# Refining a nanobody against a YafQ family toxin

The target is a YafQ family toxin from a type II toxin-antitoxin system of Pseudomonas aeruginosa. The site spans strands and helices, with a hydrophobic patch bordered by charged and polar residues.

Target sequence: MNREAVLHEQFKRELHNEKQAGRDLTKLKQAMQILSQGGVLPFEYCDGPLVSGQGSHTCVVGIGLHLIYKVDVEMGWVVFARLGSSSIFE

Starting nanobody: QVQLVESGGGLVQPRGSLRLSCAASGFTSSDNVISWYRQAPGKEREMVSTIFVYLGITNYSDSVKGRFTISRDNAKNTVYLHMNSLKPEDTAVYYCNANDQRPGPWGQGTQVTVSS

The two are predicted to dock like this:
Amino acid sequence: MNREAVLHEQFKRELHNEKQAGRDLTKLKQAMQILSQGGVLPFEYCDGPLVSGQGSHTCVVGIGLHLIYKVDVEMGWVVFARLGSSSIFE
Amino acid sequence: QVQLVESGGGLVQPRGSLRLSCAASGFTSSDNVISWYRQAPGKEREMVSTIFVYLGITNYSDSVKGRFTISRDNAKNTVYLHMNSLKPEDTAVYYCNANDQRPGPWGQGTQVTVSS
């Protein structure tokens, strides 16, 4: 059950920054693949709900690298919202 | 906003193959998500395949998985849909769209007809 993937503008900027820094994005790519296919992330991603973000989730996609995403079940979307260090939670 | 043009449709026999092209004009972000959709007469438009252009992540609907392959040519800003093992139920107008254009504006699409 595929979801339509939407990249938030801030996510695009943060992804660009992480790539310029030479970050290993292998786990990020795997996570995005799984989520876009309608899947659930494996345990090792430490996936969980963002406390005050209704329907938003956070997971670990690298050493010190976090992804925030949201699944809109009604619309069948997955929105990739933020990518970066723990500072994205502040 | 990305301008996208579909091409490559045609009449083909069952179990045949076609390659559709989705050419971007103007500028595109390397992080764009390009999706192929199709609409058969009397049916709703449905998503067929998706590619994250920069990251190279690909997805397929269950109806085409194993038969269709989406790919890109970075040099030409073109996304392809390689369709193999075509069936009459694949007959539809095929459209491509970017992640920032949901839903539409749609182009004219490209007609794929699989004869029986």

All structures and effects on binding here are computed predictions, not measurements. Numbering is sequential along each chain and follows no antibody scheme. Each variant is built from and compared with the current lead, initially the starting nanobody.

## 1. F52I + I57G + N59S + D100L

In the binder's CDR2, Phe52 rests on target Ala5, Leu7, Met32, Ser36 and Phe80, Ile57 touches Lys29 and Gln33, and Asn59 hydrogen-bonds to Gln33 and Gln37. CDR3's Asp100 forms a salt bridge with target Lys12.

The modelled interaction gets weaker. No reliable pose emerges, so lost packing and charge pairing are only possible causes.

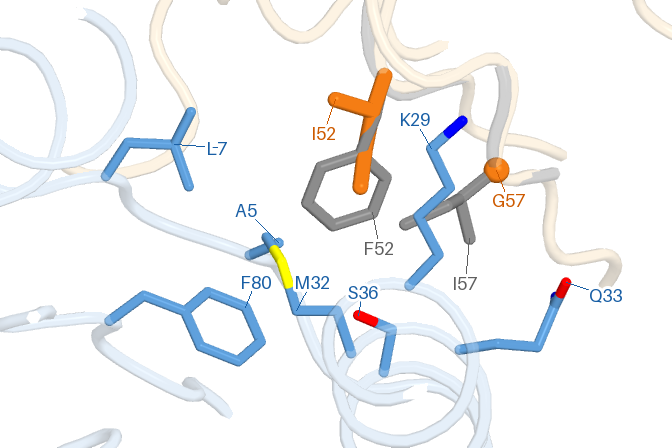
F52I and I57G overlaid on the earlier pose near target Leu7, Met32 and Gln33, with old side chains gray, new ones orange and target residues blue. These views use one predicted model apiece and draw its polar contacts as dashes; a bond that most other predictions lack is treated as absent in the text.

## 2. F52L + Y54I + I57L + R102G

Alongside Phe52 and Ile57, this variant replaces CDR2's Tyr54, which touches target Lys19, and CDR3's Arg102, which meets target Glu4 and Trp77.

The result is a weaker modelled interaction. The binder cannot be placed with confidence, and no single change can be blamed.

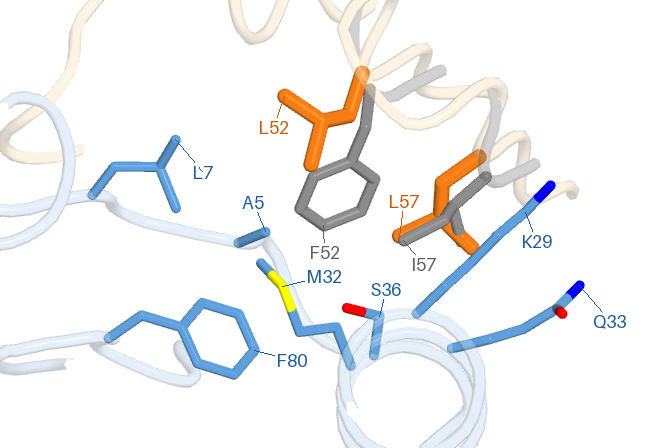
F52L and I57L with target Leu7, Lys29 and Met32.

## 3. N99P

Asn99, in CDR3, only grazes target Ala5 and Leu7.

The modelled interaction becomes much stronger, making this the current lead. Pro99 merely brushes target Glu4 and Ala5, so contacts do not explain the gain. Proline restricts the backbone and may hold CDR3 in a suitable shape.

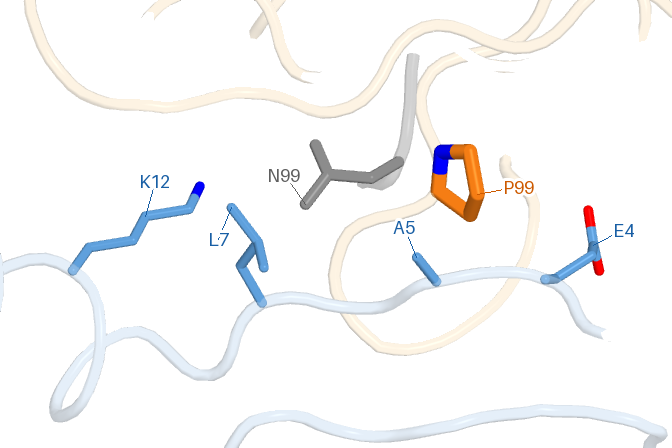
N99P with target Glu4, Ala5 and Leu7.

## 4. N32D + L55F + T58V + P99V

CDR1's Asn32 lightly touches target Leu7 and Lys12, as Pro99 does Glu4 and Ala5. In CDR2, Leu55 nestles against target Leu15, Lys29 and Met32, and Thr58's backbone hydrogen-bonds to Gln33.

The modelled interaction weakens sharply, leaving no dependable pose. Phenylalanine may crowd the helices, and losing proline may loosen CDR3.

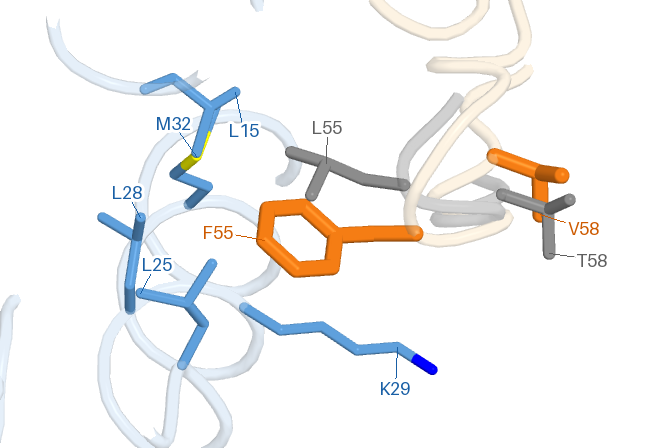
L55F and T58V with target Leu15, Lys29 and Met32.

## 5. F52I + D100S

Binder Phe52 covers the hydrophobic patch, while Asp100 pairs with target Lys12 near the like-charged Glu9.

Together these changes weaken the modelled interaction. Ile52 reaches only target Ala5 and Leu7, Ser100 has no steady partner, and binder Val33 loses Leu7. Either change could be responsible.

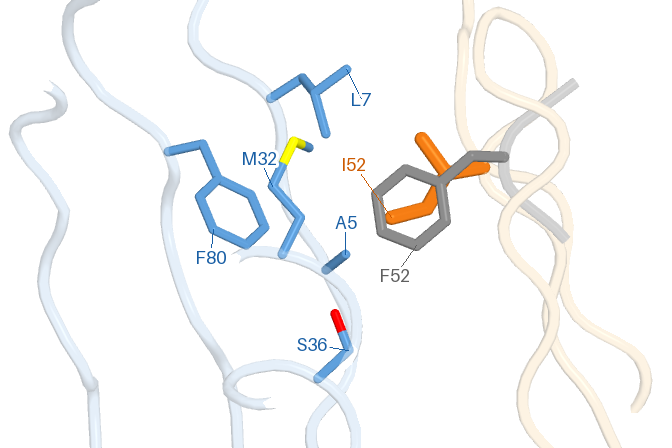
F52I with target Ala5, Leu7 and Met32.

## 6. T50S + Y54I + L55A + N59D

In CDR2, Thr50 has no lasting contact. Tyr54 and Leu55 lie against the target's helices, and Asn59 bonds to target Gln33 and Gln37.

A far weaker modelled interaction follows, with the pose uncertain. Shrinking Leu55 plausibly removes useful packing, though its effect is not isolated.

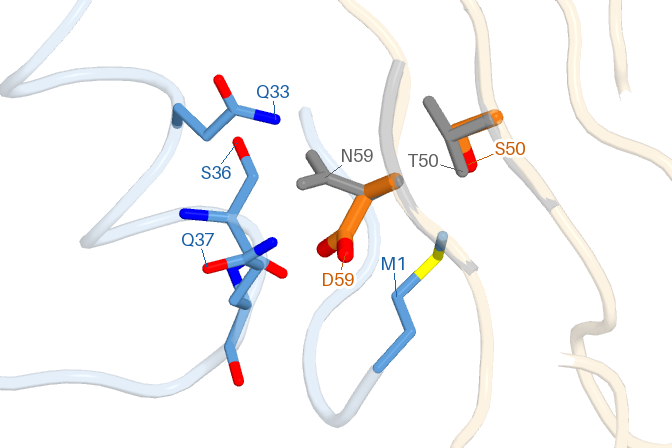
N59D and T50S overlaid on the earlier pose near target Gln33, Ser36 and Gln37.

## 7. I57L

In the current lead, Ile57 sits against target Lys29, Met32 and Gln33.

With leucine, the modelled interaction is weaker. The same neighbours remain, and binder Tyr54 even gains hydrogen bonds to target His16 and Lys19, so the contacts offer no explanation. Isoleucine's branching near the backbone may fit better.

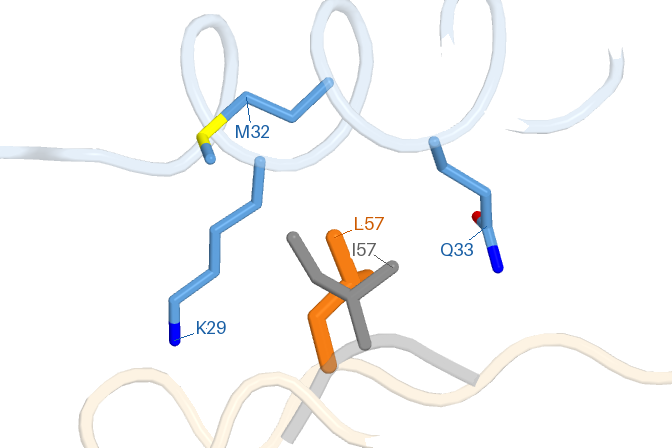
I57L with target Lys29, Met32 and Gln33.

## 8. P103R

Pro103, in CDR3, leans on target Trp77.

The modelled interaction is essentially unchanged, and the current lead stays. Arg103 forms a salt bridge with target Glu4, while binder Asn59 loses its bond to Gln33. Gains and losses may cancel.

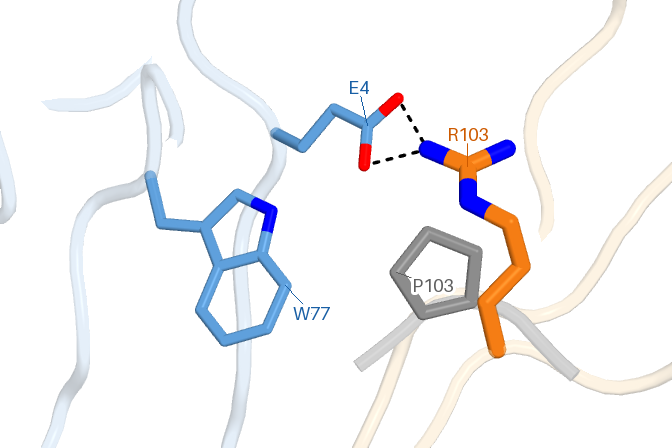
P103R with target Glu4 and Trp77.

## 9. T58L + D100M

Binder Thr58 bonds to target Gln33 through its backbone, and Asp100 pairs with Lys12.

The modelled interaction loses strength. Leu58 keeps the backbone bond, Met100 settles against target Glu4, Val6 and Trp77, and binder Tyr54 bonds to His16. These contacts may not repay the lost salt bridge.

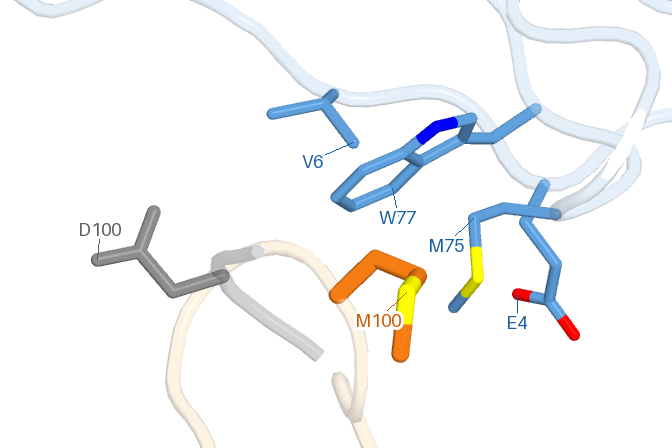
D100M with target Glu4, Val6 and Trp77, the old binder overlaid on the new pose.

## 10. F52L + Y54W + L55R + I57G

The original CDR2 side chains cover the target's Leu7, Leu15 and Met32 patch and its rim.

The modelled interaction is much weaker. The binder adopts another pose, with Leu52 on target Thr58 and Arg55 on target Leu50 and Phe89. Adding charge while removing packing probably spoils the original fit.

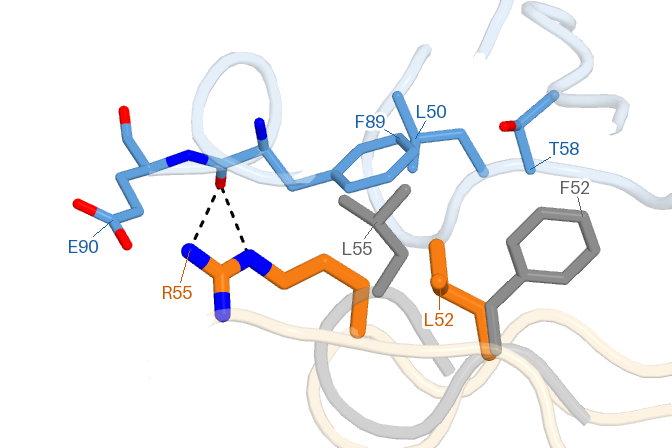
F52L and L55R with target Leu50, Thr58 and Phe89, the old binder overlaid on the new pose.

## 11. T50I + I57L + D100T + R102K

Binder Thr50 has no regular partner, Ile57 meets target Lys29, Met32 and Gln33, Asp100 pairs with Lys12, and Arg102 touches Trp77.

This combination greatly weakens the modelled interaction, and no convincing pose is found. It repeats the unfavorable I57L and removes Asp100's charge, both of which may contribute.

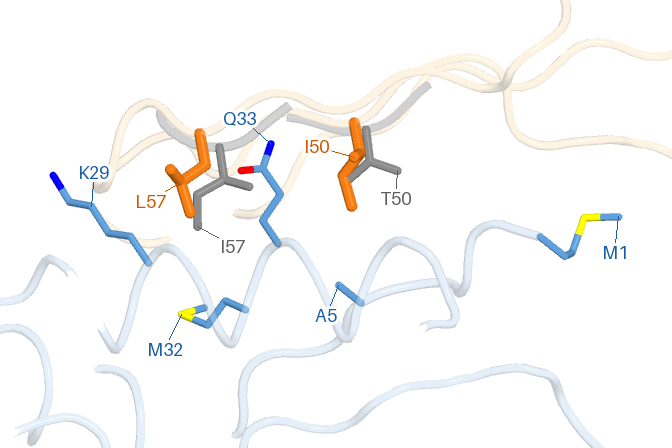
I57L and T50I with target Ala5, Met32 and Gln33.

## 12. F52I + Y54I

Binder Phe52 lies on the patch around target Leu7 and Met32, and Tyr54 on Lys19.

The modelled interaction gets stronger, and both changes join Pro99 in the current lead. Ile52 contacts target Ala5, Leu7 and Met32. Ile54 packs against Leu15 and Lys19, with a backbone hydrogen bond to the latter. Binder Asn32 and Asp100 gain contacts with Lys12, and Pro99 with Glu4.

Both changes appeared earlier in variants predicted to be weaker, so context matters. Compact side chains here may let the loops seat more closely.

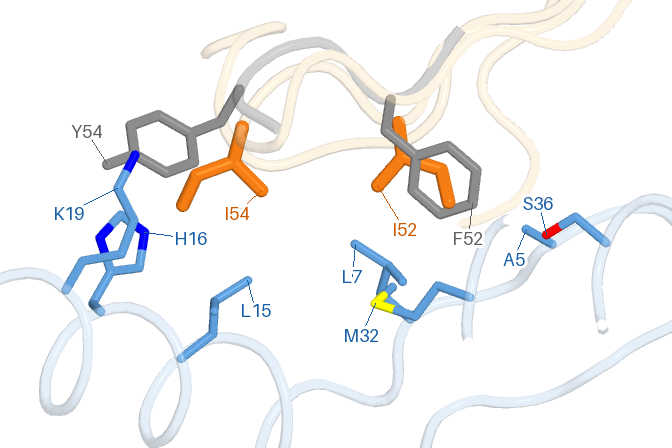
F52I and Y54I with target Leu7, Leu15, Lys19 and Met32.

## 13. I57L + D100S

Binder Ile57 still meets target Lys29, Met32 and Gln33. Asp100 now packs against target Leu7 and Lys12 and bonds to Leu7's backbone, besides making its salt bridge.

The modelled interaction turns far weaker. Leu57 keeps the same neighbours, but Ser100 only skims Lys12, suggesting a lost anchor.

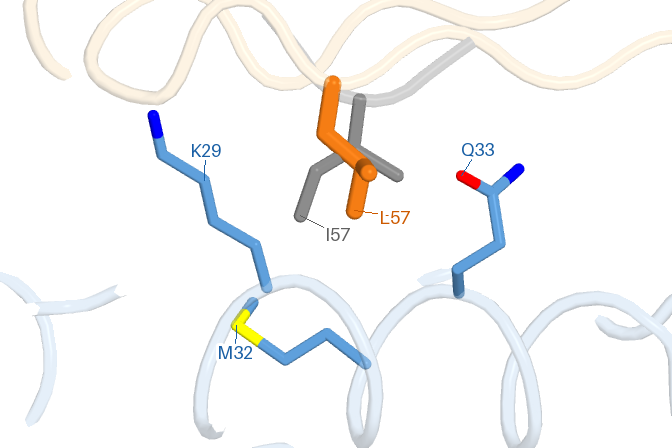
I57L with target Lys29, Met32 and Gln33.

## 14. D100S

This variant changes only Asp100, the partner of target Leu7 and Lys12.

Serine makes the modelled interaction weaker. It holds no steady contact, and binder Asn32 loses its bond to Lys12. Aspartate's charge probably helps position that lysine. The larger drop in variant 13 suggests that I57L adds its own cost.

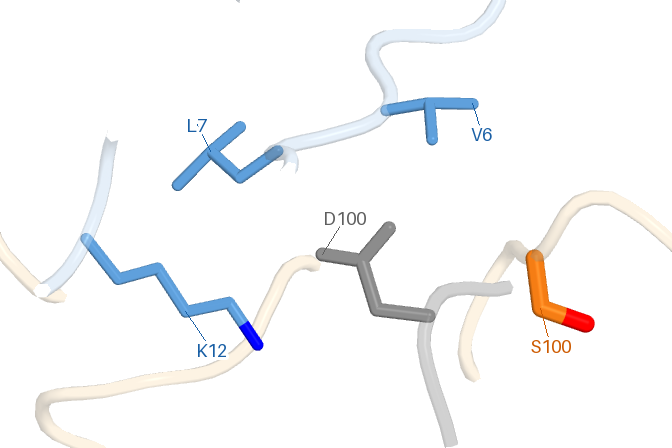
D100S with target Val6, Leu7 and Lys12.

## 15. N32Y + S35R

In CDR1, Asn32 hydrogen-bonds to target Lys12, while Ser35 has no persistent contact.

The modelled interaction weakens greatly. Arg35 bonds to target Ala5's backbone, but Tyr32 loses Lys12, and binder Val33, Ile52 and Pro99 each lose packing. Asp100 also sits near the like-charged target Glu9. The bulkier residues may push the surfaces out of alignment.

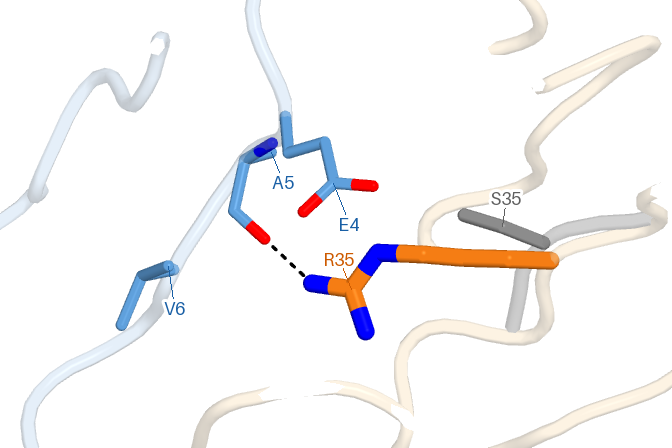
S35R with target Glu4, Ala5 and Val6.

## 16. S29I + Q101P + R102E + P103R

In the current lead, Gln101 grazes target Lys12, while Ser29, Arg102 and Pro103 have no steady target contact.

The modelled interaction strengthens, and all these changes are kept. Pro101 rests on target Glu9, Arg103 forms a salt bridge with Glu4, and framework Met47 gains packing on Glu4. Ile29 and Glu102 find no lasting partners. Proline may stiffen CDR3 so that the salt bridge pays off, but no change is isolated here.

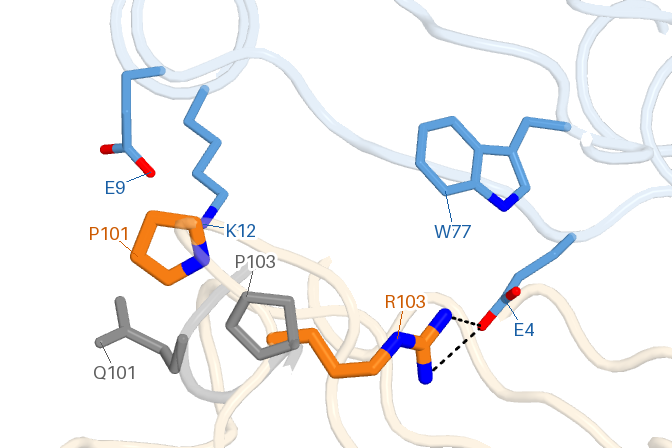
Q101P and P103R with target Glu4 and Glu9, the old binder overlaid on the new pose.

## The final design

Variant 16 is the best overall, with a much stronger modelled interaction than the start. It carries S29I + F52I + Y54I + N99P + Q101P + R102E + P103R.

Final sequence: QVQLVESGGGLVQPRGSLRLSCAASGFTISDNVISWYRQAPGKEREMVSTIIVILGITNYSDSVKGRFTISRDNAKNTVYLHMNSLKPEDTAVYYCNAPDPERGPWGQGTQVTVSS

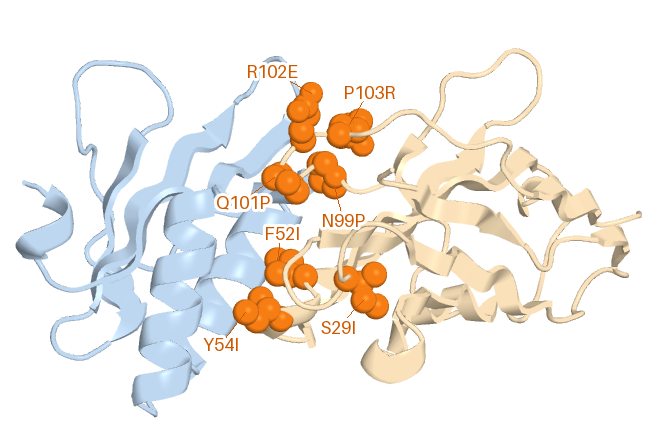
The final complex, with the target pale blue, the binder pale orange and side chains differing from the start as orange spheres.

## What this target wants from a binder

The predictions favor an aliphatic core: binder Val33, Ile52, Ile54, Leu55 and Ile57 covering target Ala5, Leu7, Leu15 and Met32. Around it, binder Tyr37 and Asn59 and the backbones of Thr58 and Tyr60 supply hydrogen bonds.

In CDR3, they favor proline at 99 and aspartate at 100, each supported by a single change. Asp100 and the small, polar Asn32 together hold target Lys12. Pro101 and a positive Arg103 facing target Glu4 are favored only as part of a group.

The predictions argue against leucine at 57 and against removing the charge at 100. Less certainly, since the changes come in combination, they disfavor bulk at 32 and 35, glycine at 57 and replacing Leu55.